Researcher: The target is an Alba-like DNA/RNA-binding protein from Fervidicoccus fontis, possibly just one domain of it. The site is a mainly helical face bordered by loops and strands, and the binder is an antibody Fv.

Target: MSEQLAETIIVSNKDVSEYALRVIVALRNITENEVVVIKGRGDFIEKAIDVYNEVKARMGDSIKLVSVNIGTEKAGRRYFPTIEIKLTYSA

Starting design: VH: DVKLVESGGGLVKLGGSLKLSCAASGFTSGFDLLSWVRQTPEKRLELVATILADPGLTYHPDTMKGRFTISRDNAKNTLYLQMSSLKSEDTALYYCARYDIWGGEYSSYWGQGTTLTVSS VL: DVVMTQTPLSLPVSLGDPASISCRSSQSLLHGNGNNNLHWYLQKPGQSPKLLIYKASNRASGVPDKFSGSGSGTDFTLKISRVEAEDQGVYFCSQNRDVSITFGGGTKLEIK

Structure prediction before any mutation:
Amino acid sequence: MSEQLAETIIVSNKDVSEYALRVIVALRNITENEVVVIKGRGDFIEKAIDVYNEVKARMGDSIKLVSVNIGTEKAGRRYFPTIEIKLTYSA
Amino acid sequence: DVKLVESGGGLVKLGGSLKLSCAASGFTSGFDLLSWVRQTPEKRLELVATILADPGLTYHPDTMKGRFTISRDNAKNTLYLQMSSLKSEDTALYYCARYDIWGGEYSSYWGQGTTLTVSS
Amino acid sequence: DVVMTQTPLSLPVSLGDPASISCRSSQSLLHGNGNNNLHWYLQKPGQSPKLLIYKASNRASGVPDKFSGSGSGTDFTLKISRVEAEDQGVYFCSQNRDVSITFGGGTKLEIK
Repeated sequence: MSEQLAETIIVSNKDVSEYALRVIVALRNITENEVVVIKGRGDFIEKAIDVYNEVKARMGDSIKLVSVNIGTEKAGRRYFPTIEIKLTYSA
Repeated sequence: DVKLVESGGGLVKLGGSLKLSCAASGFTSGFDLLSWVRQTPEKRLELVATILADPGLTYHPDTMKGRFTISRDNAKNTLYLQMSSLKSEDTALYYCARYDIWGGEYSSYWGQGTTLTVSS
Repeated sequence: DVVMTQTPLSLPVSLGDPASISCRSSQSLLHGNGNNNLHWYLQKPGQSPKLLIYKASNRASGVPDKFSGSGSGTDFTLKISRVEAEDQGVYFCSQNRDVSITFGGGTKLEIK
């Protein structure tokens, strides 16, 4: 079965708890074969991992970590390292 | 049965503080997304704050941050809204609402509201 | 925040006529697998808002099939096939892409 992207939460200057809540609500809105992505860029990579850990702490076995992708992204004239943490709701 | 009953509204002077309560029953152990939504005299609906019941995950729109704080007492099944530095534009009917969200499904449940009036 | 623009603001309708209400969002509400996180509420006089349509086109429990929702992405429509006196009130659209819930400005439907 192919994955369908439902939502990407891009982590930046807001609190970890706010991003975690956004991710949890997005996970509740998905249907079968959909995924939610937590994305961090540059200085926000550590925080993206913190957001994942907070979501996992709250939801436990109700979520499944699908993949973690490490990469590079051009933003304007600069290149930034990235992390994409892909989740689904396992019921 | 989901049942939501707001209380604590009243008349408050500019700059004052007030705490609203929402008695909630019929909750399940599933998803407990709760919010305060206000309706202005012009009938516009505005989100004031959202909380996930377990625990401490809250959201406040930028316009509400610093003045309004949502909280919950799980032992009492009660939702709170602490309001401070009240302004005339905070005059509204304040609703407690619950959202059941899963997959392609959605439900919402609203109380009857409690009125806050901010006077000069 | 996602801005919801609702038209018309006032909708006088003759008894028995159809009615149509438009809602436009500043960002797409379409999420994977074709779901749209757009909901319609009716607030009758003296009552709290009640859910009519969820996820753009699904009727909530107990809602008559004279109410229908359509649209996708940024443009959505609520239709009432035959307006009756009990349909009077203020209709709101709402979005909840995530925790940041926003509402349209409302449409007051009245029998003229």

Modeller: All structures and binding changes here are computed, not measured. Numbering is sequential along each chain. H: and L: mark the antibody's heavy and light chains; unprefixed residues are the target's.

Researcher: The first step pairs H:P55A with L:N33Y. H:Pro55 lies against Arg58 and hydrogen-bonds to it through its backbone; L:Asn33 bonds to Thr31 and touches Glu34. Where does the variant land relative to the start?

Modeller: Above it in predicted binding, so both mutations carry forward. H:Ala55 keeps the Arg58 contacts. L:Tyr33 rests on Gln4 and bonds to Glu34 through its backbone, while L:His31 and L:Gly32 gain contacts. CDR-L1 may sit better, though neither mutation is isolated.

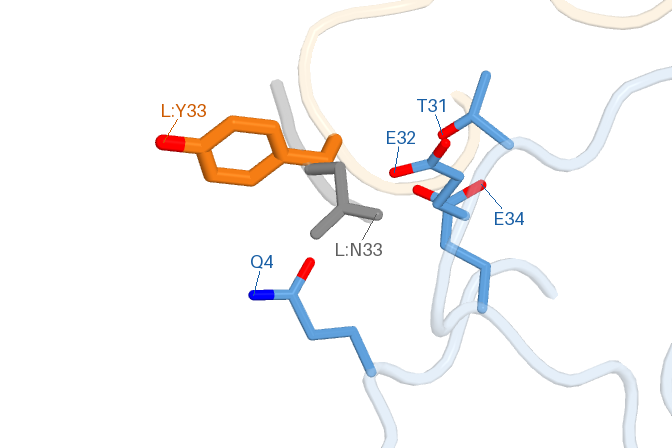
L:N33Y near Gln4, Thr31 and Glu34, with the old side chain gray, the new one orange and target residues blue. Only one of the repeated predictions is pictured each time, with dashes for its possible hydrogen bonds; the text goes by what most predictions agree on, which may be fewer bonds.

Researcher: In CDR-H2, H:Leu57 nestles among Ser17, Leu21, Glu54 and Arg58, and H:Tyr59 covers Glu18. Will H:L57A with H:Y59Q let the binder engage more strongly?

Modeller: No, far less strongly in the prediction, with no reliable pose. Trimming both side chains probably removes too much packing against the helices.

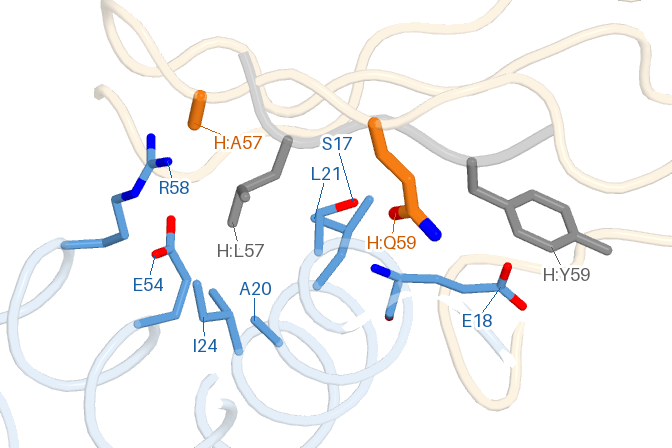
H:L57A and H:Y59Q overlaid on the earlier pose, near Glu18, Leu21 and Arg58.

Researcher: Next are H:L57Y, H:D100W, H:I101V and L:Y33S. H:Leu57 and L:Tyr33 sit as described, H:Asp100 has no lasting contact, and H:Ile101 lies across Arg28 and Asn29. Is binding lower or higher?

Modeller: Much lower, as modelled, and the placement is uncertain. The added rings may crowd the interface while valine and serine give up packing.

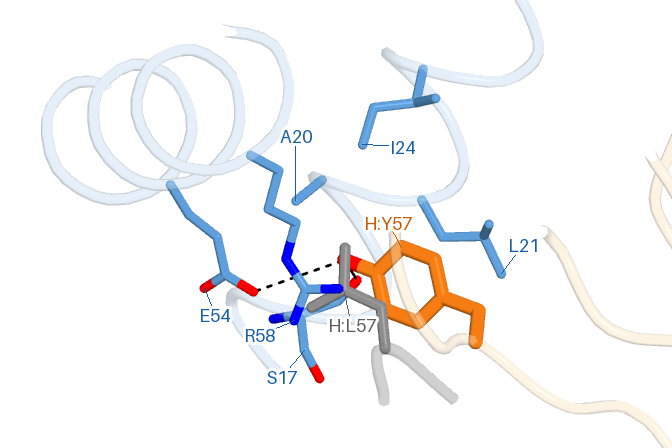
H:L57Y near Ser17, Leu21, Glu54 and Arg58.

Researcher: H:Phe31 touches Arg28 and Met59, and H:Leu33 touches Val25. L:Gly32 bonds backbone to backbone with Ala6, and L:Asn35 bonds to Asn29's backbone. What is your verdict on H:F31M, H:L33I, L:G32D and L:N35L together?

Modeller: Very unfavourable; predicted binding drops and no dependable pose emerges. Leucine cannot make asparagine's side-chain hydrogen bond, and aspartate may be repelled by nearby Glu7 and Glu34.

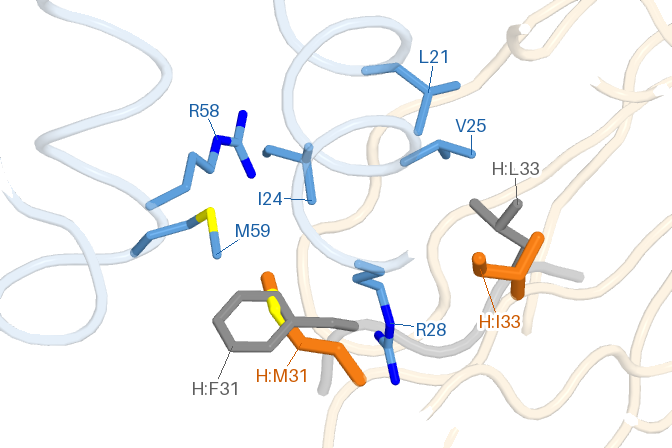
H:F31M and H:L33I near Val25, Arg28 and Met59.

Researcher: H:F31Q and H:I101H replace two hydrophobic residues flanking Arg28. Does this variant bind less well than the running best?

Modeller: Yes, less well by prediction. H:Gln31 bonds to Arg28 through its backbone and H:His101 bonds to Asn29, but both lose their packing. Polar contacts seem a poor trade for nonpolar cover along the arginine.

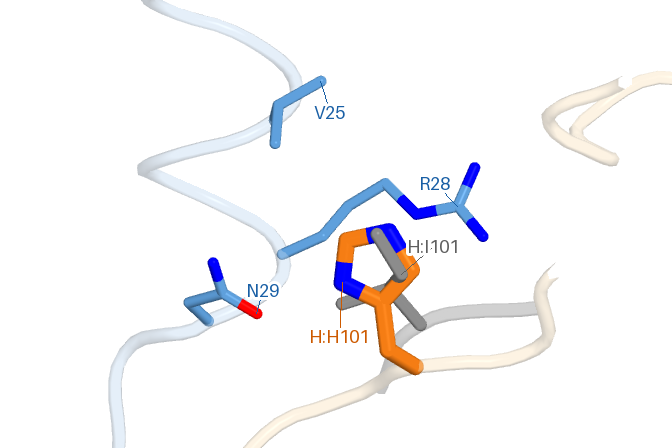
H:I101H near Val25, Arg28 and Asn29.

Researcher: Now H:G103I, L:H31K, L:G32V and L:N35L. H:Gly103 shares a backbone bond with Arg28, L:His31 contacts Ala6, Glu7, Ala26 and Asn29, and the other two bond to Ala6 and Asn29. Does the binder hold on more or less avidly?

Modeller: Far less avidly, the model suggests, without settling on a pose. Branched side chains may block the close backbone approach glycine allows, though the histidine and asparagine are gone too.

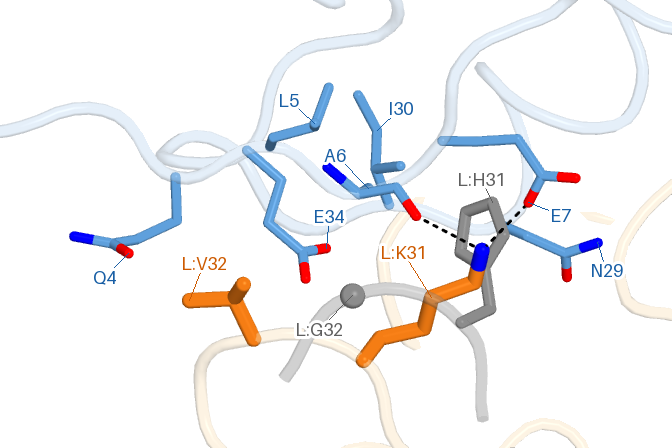
L:H31K and L:G32V near Ala6, Glu7 and Asn29.

Researcher: H:Asp32 grazes Arg28, H:Leu52 rests on Leu21 and Ile24, L:Gly32 bonds to Ala6, and L:Asp98 forms a salt bridge with Arg22. Where do H:D32Y, H:L52I, L:G32K and L:D98Y together land?

Modeller: Far below the running best in predicted binding, with no trustworthy placement. Removing two negative charges and adding a positive one plausibly suits this arginine-rich face badly.

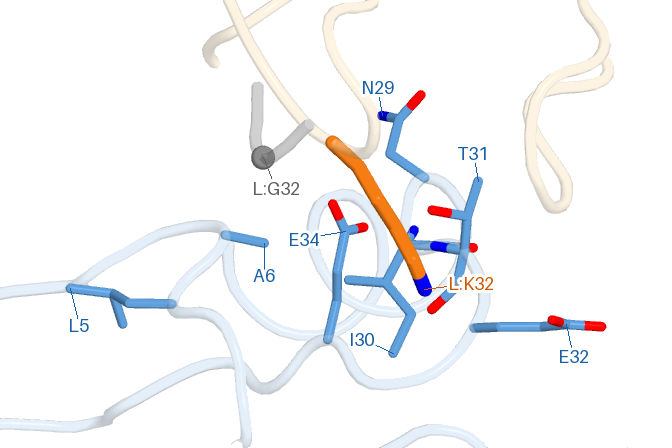
L:G32K overlaid on the earlier pose, near Ala6, Ile30 and Glu34.

Researcher: L:N35S shortens the residue bonded to Asn29, and L:D98E lengthens Arg22's partner. Will the pair strengthen binding?

Modeller: No, it is predicted to weaken it. Neither new residue holds a contact, and H:Phe31 and H:Ile101 lose some around Arg28 and Asn29. Reach appears to matter even when polarity and charge are preserved.

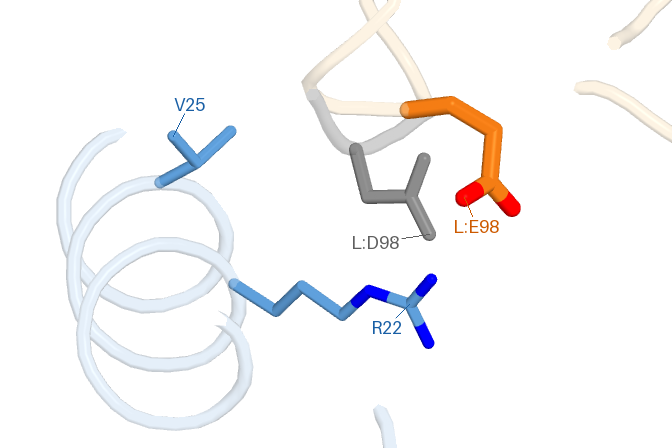
L:D98E near Arg22 and Val25.

Researcher: H:L52I and H:L57I reshape the leucines on Leu21. With them come L:Y33P, at the backbone bond to Glu34, and L:R97T, at a salt bridge with Glu7. Is binding lower or higher?

Modeller: Much lower in the calculation, and the pose is unresolved. Threonine lacks the charge, proline lacks a backbone NH, and isoleucine's earlier branch may fit poorly. Any of these could contribute.

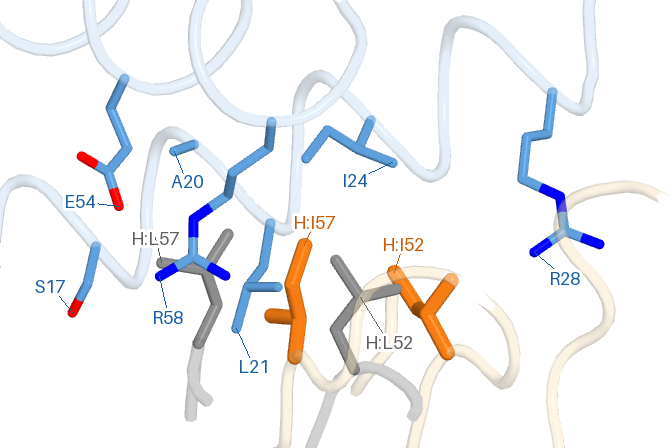
H:L57I and H:L52I near Leu21, Ile24 and Arg58.

Researcher: H:Gly30, in CDR-H1, has no persistent target contact. What verdict would you give H:G30N?

Modeller: Favourable; predicted binding goes up, making this the running best. H:Asn30 makes no stable contact either, but H:Asp54 gains a salt bridge with Arg58 and H:Thr58 a backbone bond to Ser17. The effect looks indirect, perhaps through loop shape.

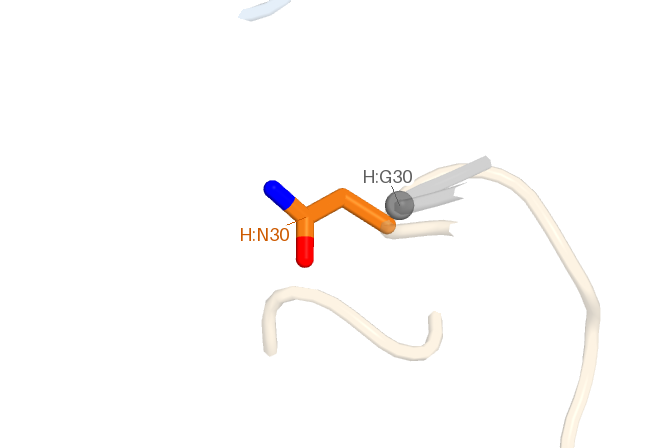
H:G30N, with no target residue close enough to draw.

Researcher: Next come H:G104K, L:G32I, L:Y33H and L:V99T. H:Gly104 now brushes Asn29, L:Gly32 brushes Ala6 and Glu34, L:Tyr33 bonds to Glu34, and L:Val99 meets Leu21, Arg22 and Val25. Does this variant bind less well?

Modeller: Yes, much less well, as computed. L:Ile32 gains packing on Ala6 and Ile30, and L:His33 contacts Thr31 and Glu34. But H:Lys104 finds no partner, L:Thr99 loses Arg22, and H:Ile101 stops packing on Arg28. Local gains may come at the expense of the overall fit.

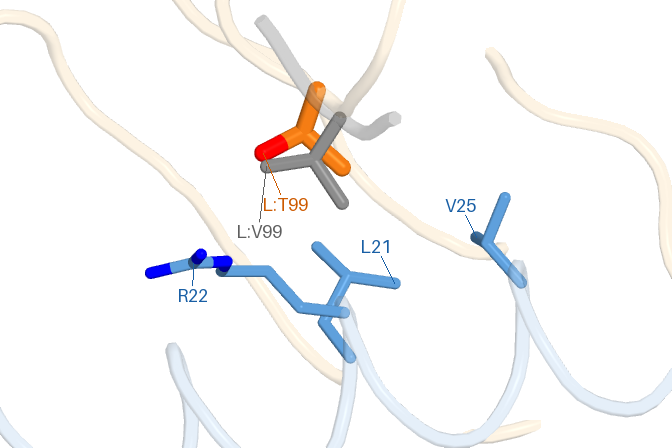
L:V99T near Leu21, Arg22 and Val25.

Researcher: L:Asn37 hydrogen-bonds to Arg28. After L:N37L alone, is binding more or less avid?

Modeller: Far less avid, the prediction indicates. Leucine leans on Asn29 but cannot bond to Arg28, and the H:Thr58 bond to Ser17 goes, though H:Phe31 gains a backbone bond to Arg28. Losing the asparagine's bond may be costly in this setting.

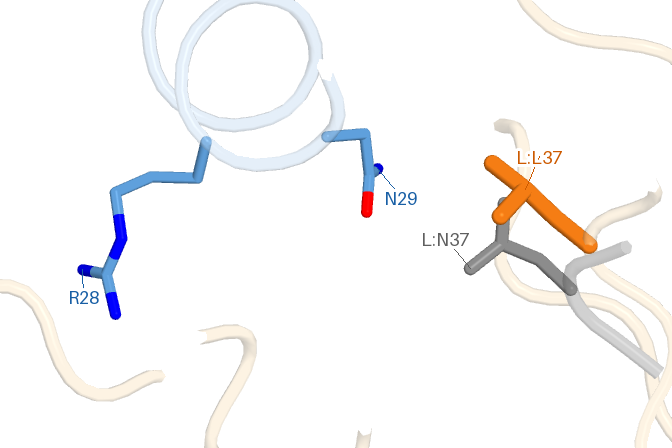
L:N37L near Arg28 and Asn29.

Researcher: Now L:N37L comes with H:W102G, H:G104T and L:N96T. H:Trp102 lies on Tyr89, H:Gly104 skims Asn29, and both light-chain asparagines bond to Arg28, L:Asn96 through its backbone. Where does this land?

Modeller: Above the running best in predicted binding, so all four carry forward. L:Leu37 again touches Asn29, H:Gly102 and H:Thr104 only graze Arg28 and Thr31, and L:Thr96 has no regular contact. Several other contacts vanish, so contacts don't explain the gain. Perhaps a reshaped CDR-H3 accommodates the leucine, whose effect seems to depend on its neighbours.

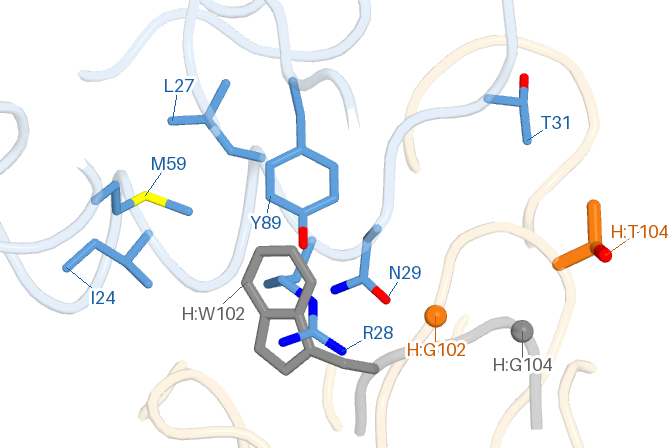
H:W102G and H:G104T near Arg28, Thr31 and Tyr89.

Researcher: L:Tyr33 has its backbone bond to Glu34, while L:Ser100 makes no sustained contact. Will L:Y33K with L:S100N tighten binding?

Modeller: No, predicted strength is about the same, and the running best stays. Lysine keeps the backbone bond, which needs no particular side chain, and L:Asn100 remains unengaged.

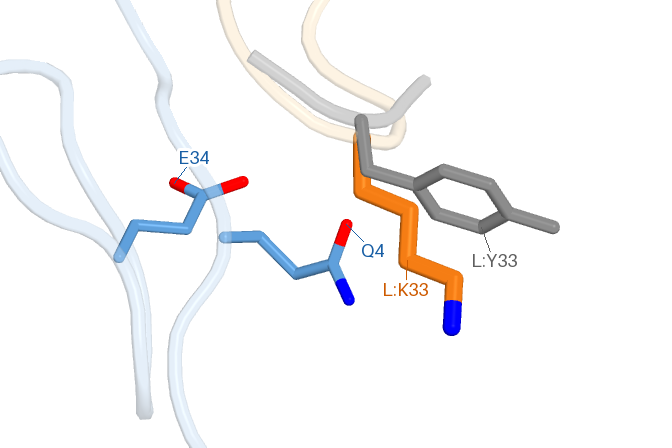
L:Y33K near Gln4 and Glu34.

Researcher: Is binding lower or higher when L:Y33K, at that Glu34 bond, joins H:D100E, whose aspartate has no firm contact?

Modeller: Neither; the prediction is essentially level, so neither is kept. L:Lys33 retains the bond and touches Gln4. H:Glu100 finds no partner, so its extra length probably matters little.

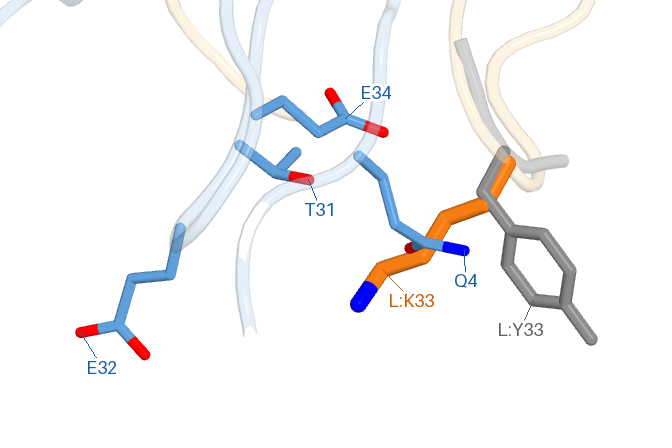
L:Y33K near Gln4, Thr31, Glu32 and Glu34.

Researcher: And your verdict on L:Y33K alone, replacing the tyrosine beside Glu34?

Modeller: Neutral; modelled binding is flat, and tyrosine stays. Lysine keeps the backbone bond, lies against Gln4 and Glu34, and bonds to Glu32's backbone. These extras may be too exposed to add much.

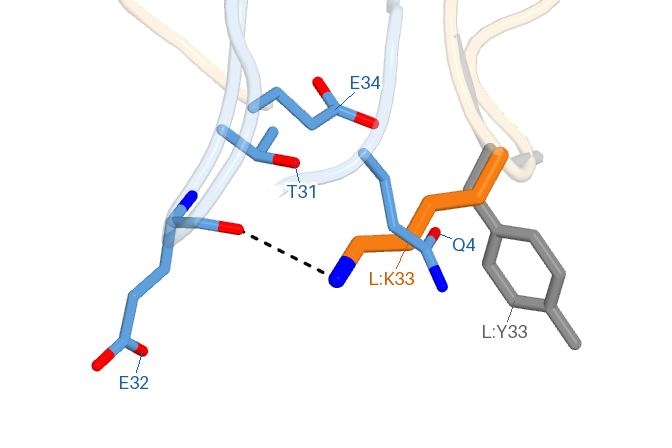
L:Y33K among Gln4, Thr31, Glu32 and Glu34.

Researcher: H:Phe31 now touches Arg28, Arg58 and Met59. Does H:F31Y bind less well than the running best?

Modeller: No, about as well by prediction, and it is not adopted. Tyrosine still covers Arg28 and Met59, exchanging the Arg58 contact for a bond to Met59's backbone. The shared ring probably does the main work.

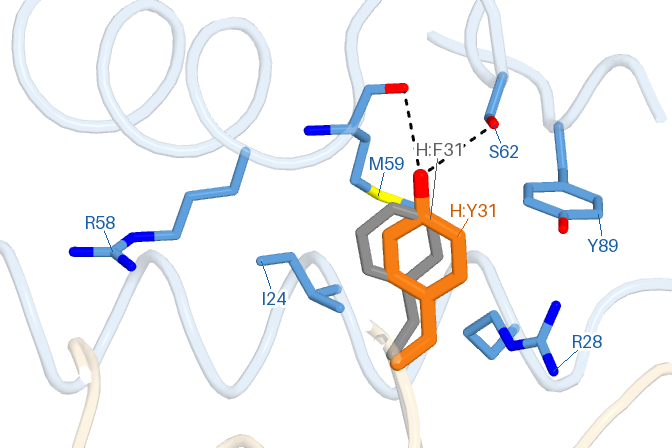
H:F31Y near Arg28, Arg58 and Met59.

Researcher: Which design is best overall?

Modeller: The one carrying H:G30N, H:P55A, H:W102G, H:G104T, L:N33Y, L:N37L and L:N96T. It is predicted to bind far better than the start, with a confidently modelled interface.

Final design: VH: DVKLVESGGGLVKLGGSLKLSCAASGFTSNFDLLSWVRQTPEKRLELVATILADAGLTYHPDTMKGRFTISRDNAKNTLYLQMSSLKSEDTALYYCARYDIGGTEYSSYWGQGTTLTVSS VL: DVVMTQTPLSLPVSLGDPASISCRSSQSLLHGYGNNLLHWYLQKPGQSPKLLIYKASNRASGVPDKFSGSGSGTDFTLKISRVEAEDQGVYFCSQTRDVSITFGGGTKLEIK

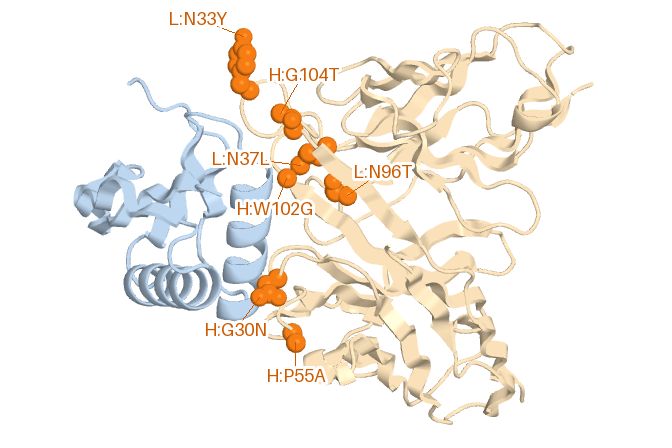
The final complex, with the target pale blue, the binder pale orange and side chains that differ from the start as orange spheres.

Researcher: What does this target want from a binder?

Modeller: The predictions favour nonpolar cover on the helices: leucines at H:33, H:52 and H:57 over Leu21, Ile24 and Val25, with an aromatic ring at H:31 and H:Ile101 flanking Arg28. Around that they favour matched charges, with H:Asp32 at Arg28, H:Asp54 at Arg58, L:Asp98 at Arg22 and L:Arg97 at Glu7. L:His31 and L:Asn35 supply hydrogen bonds to Glu7 and Asn29, and glycines at L:32 and H:103 let the backbone come close. L:33 accepts tyrosine or lysine.

They disfavour bulk at those glycines, reshaping H:Leu57, polar replacements for both residues flanking Arg28, and altering the salt bridges, although these lessons come from combined mutations. Leucine at L:37 is best avoided without its accompanying changes.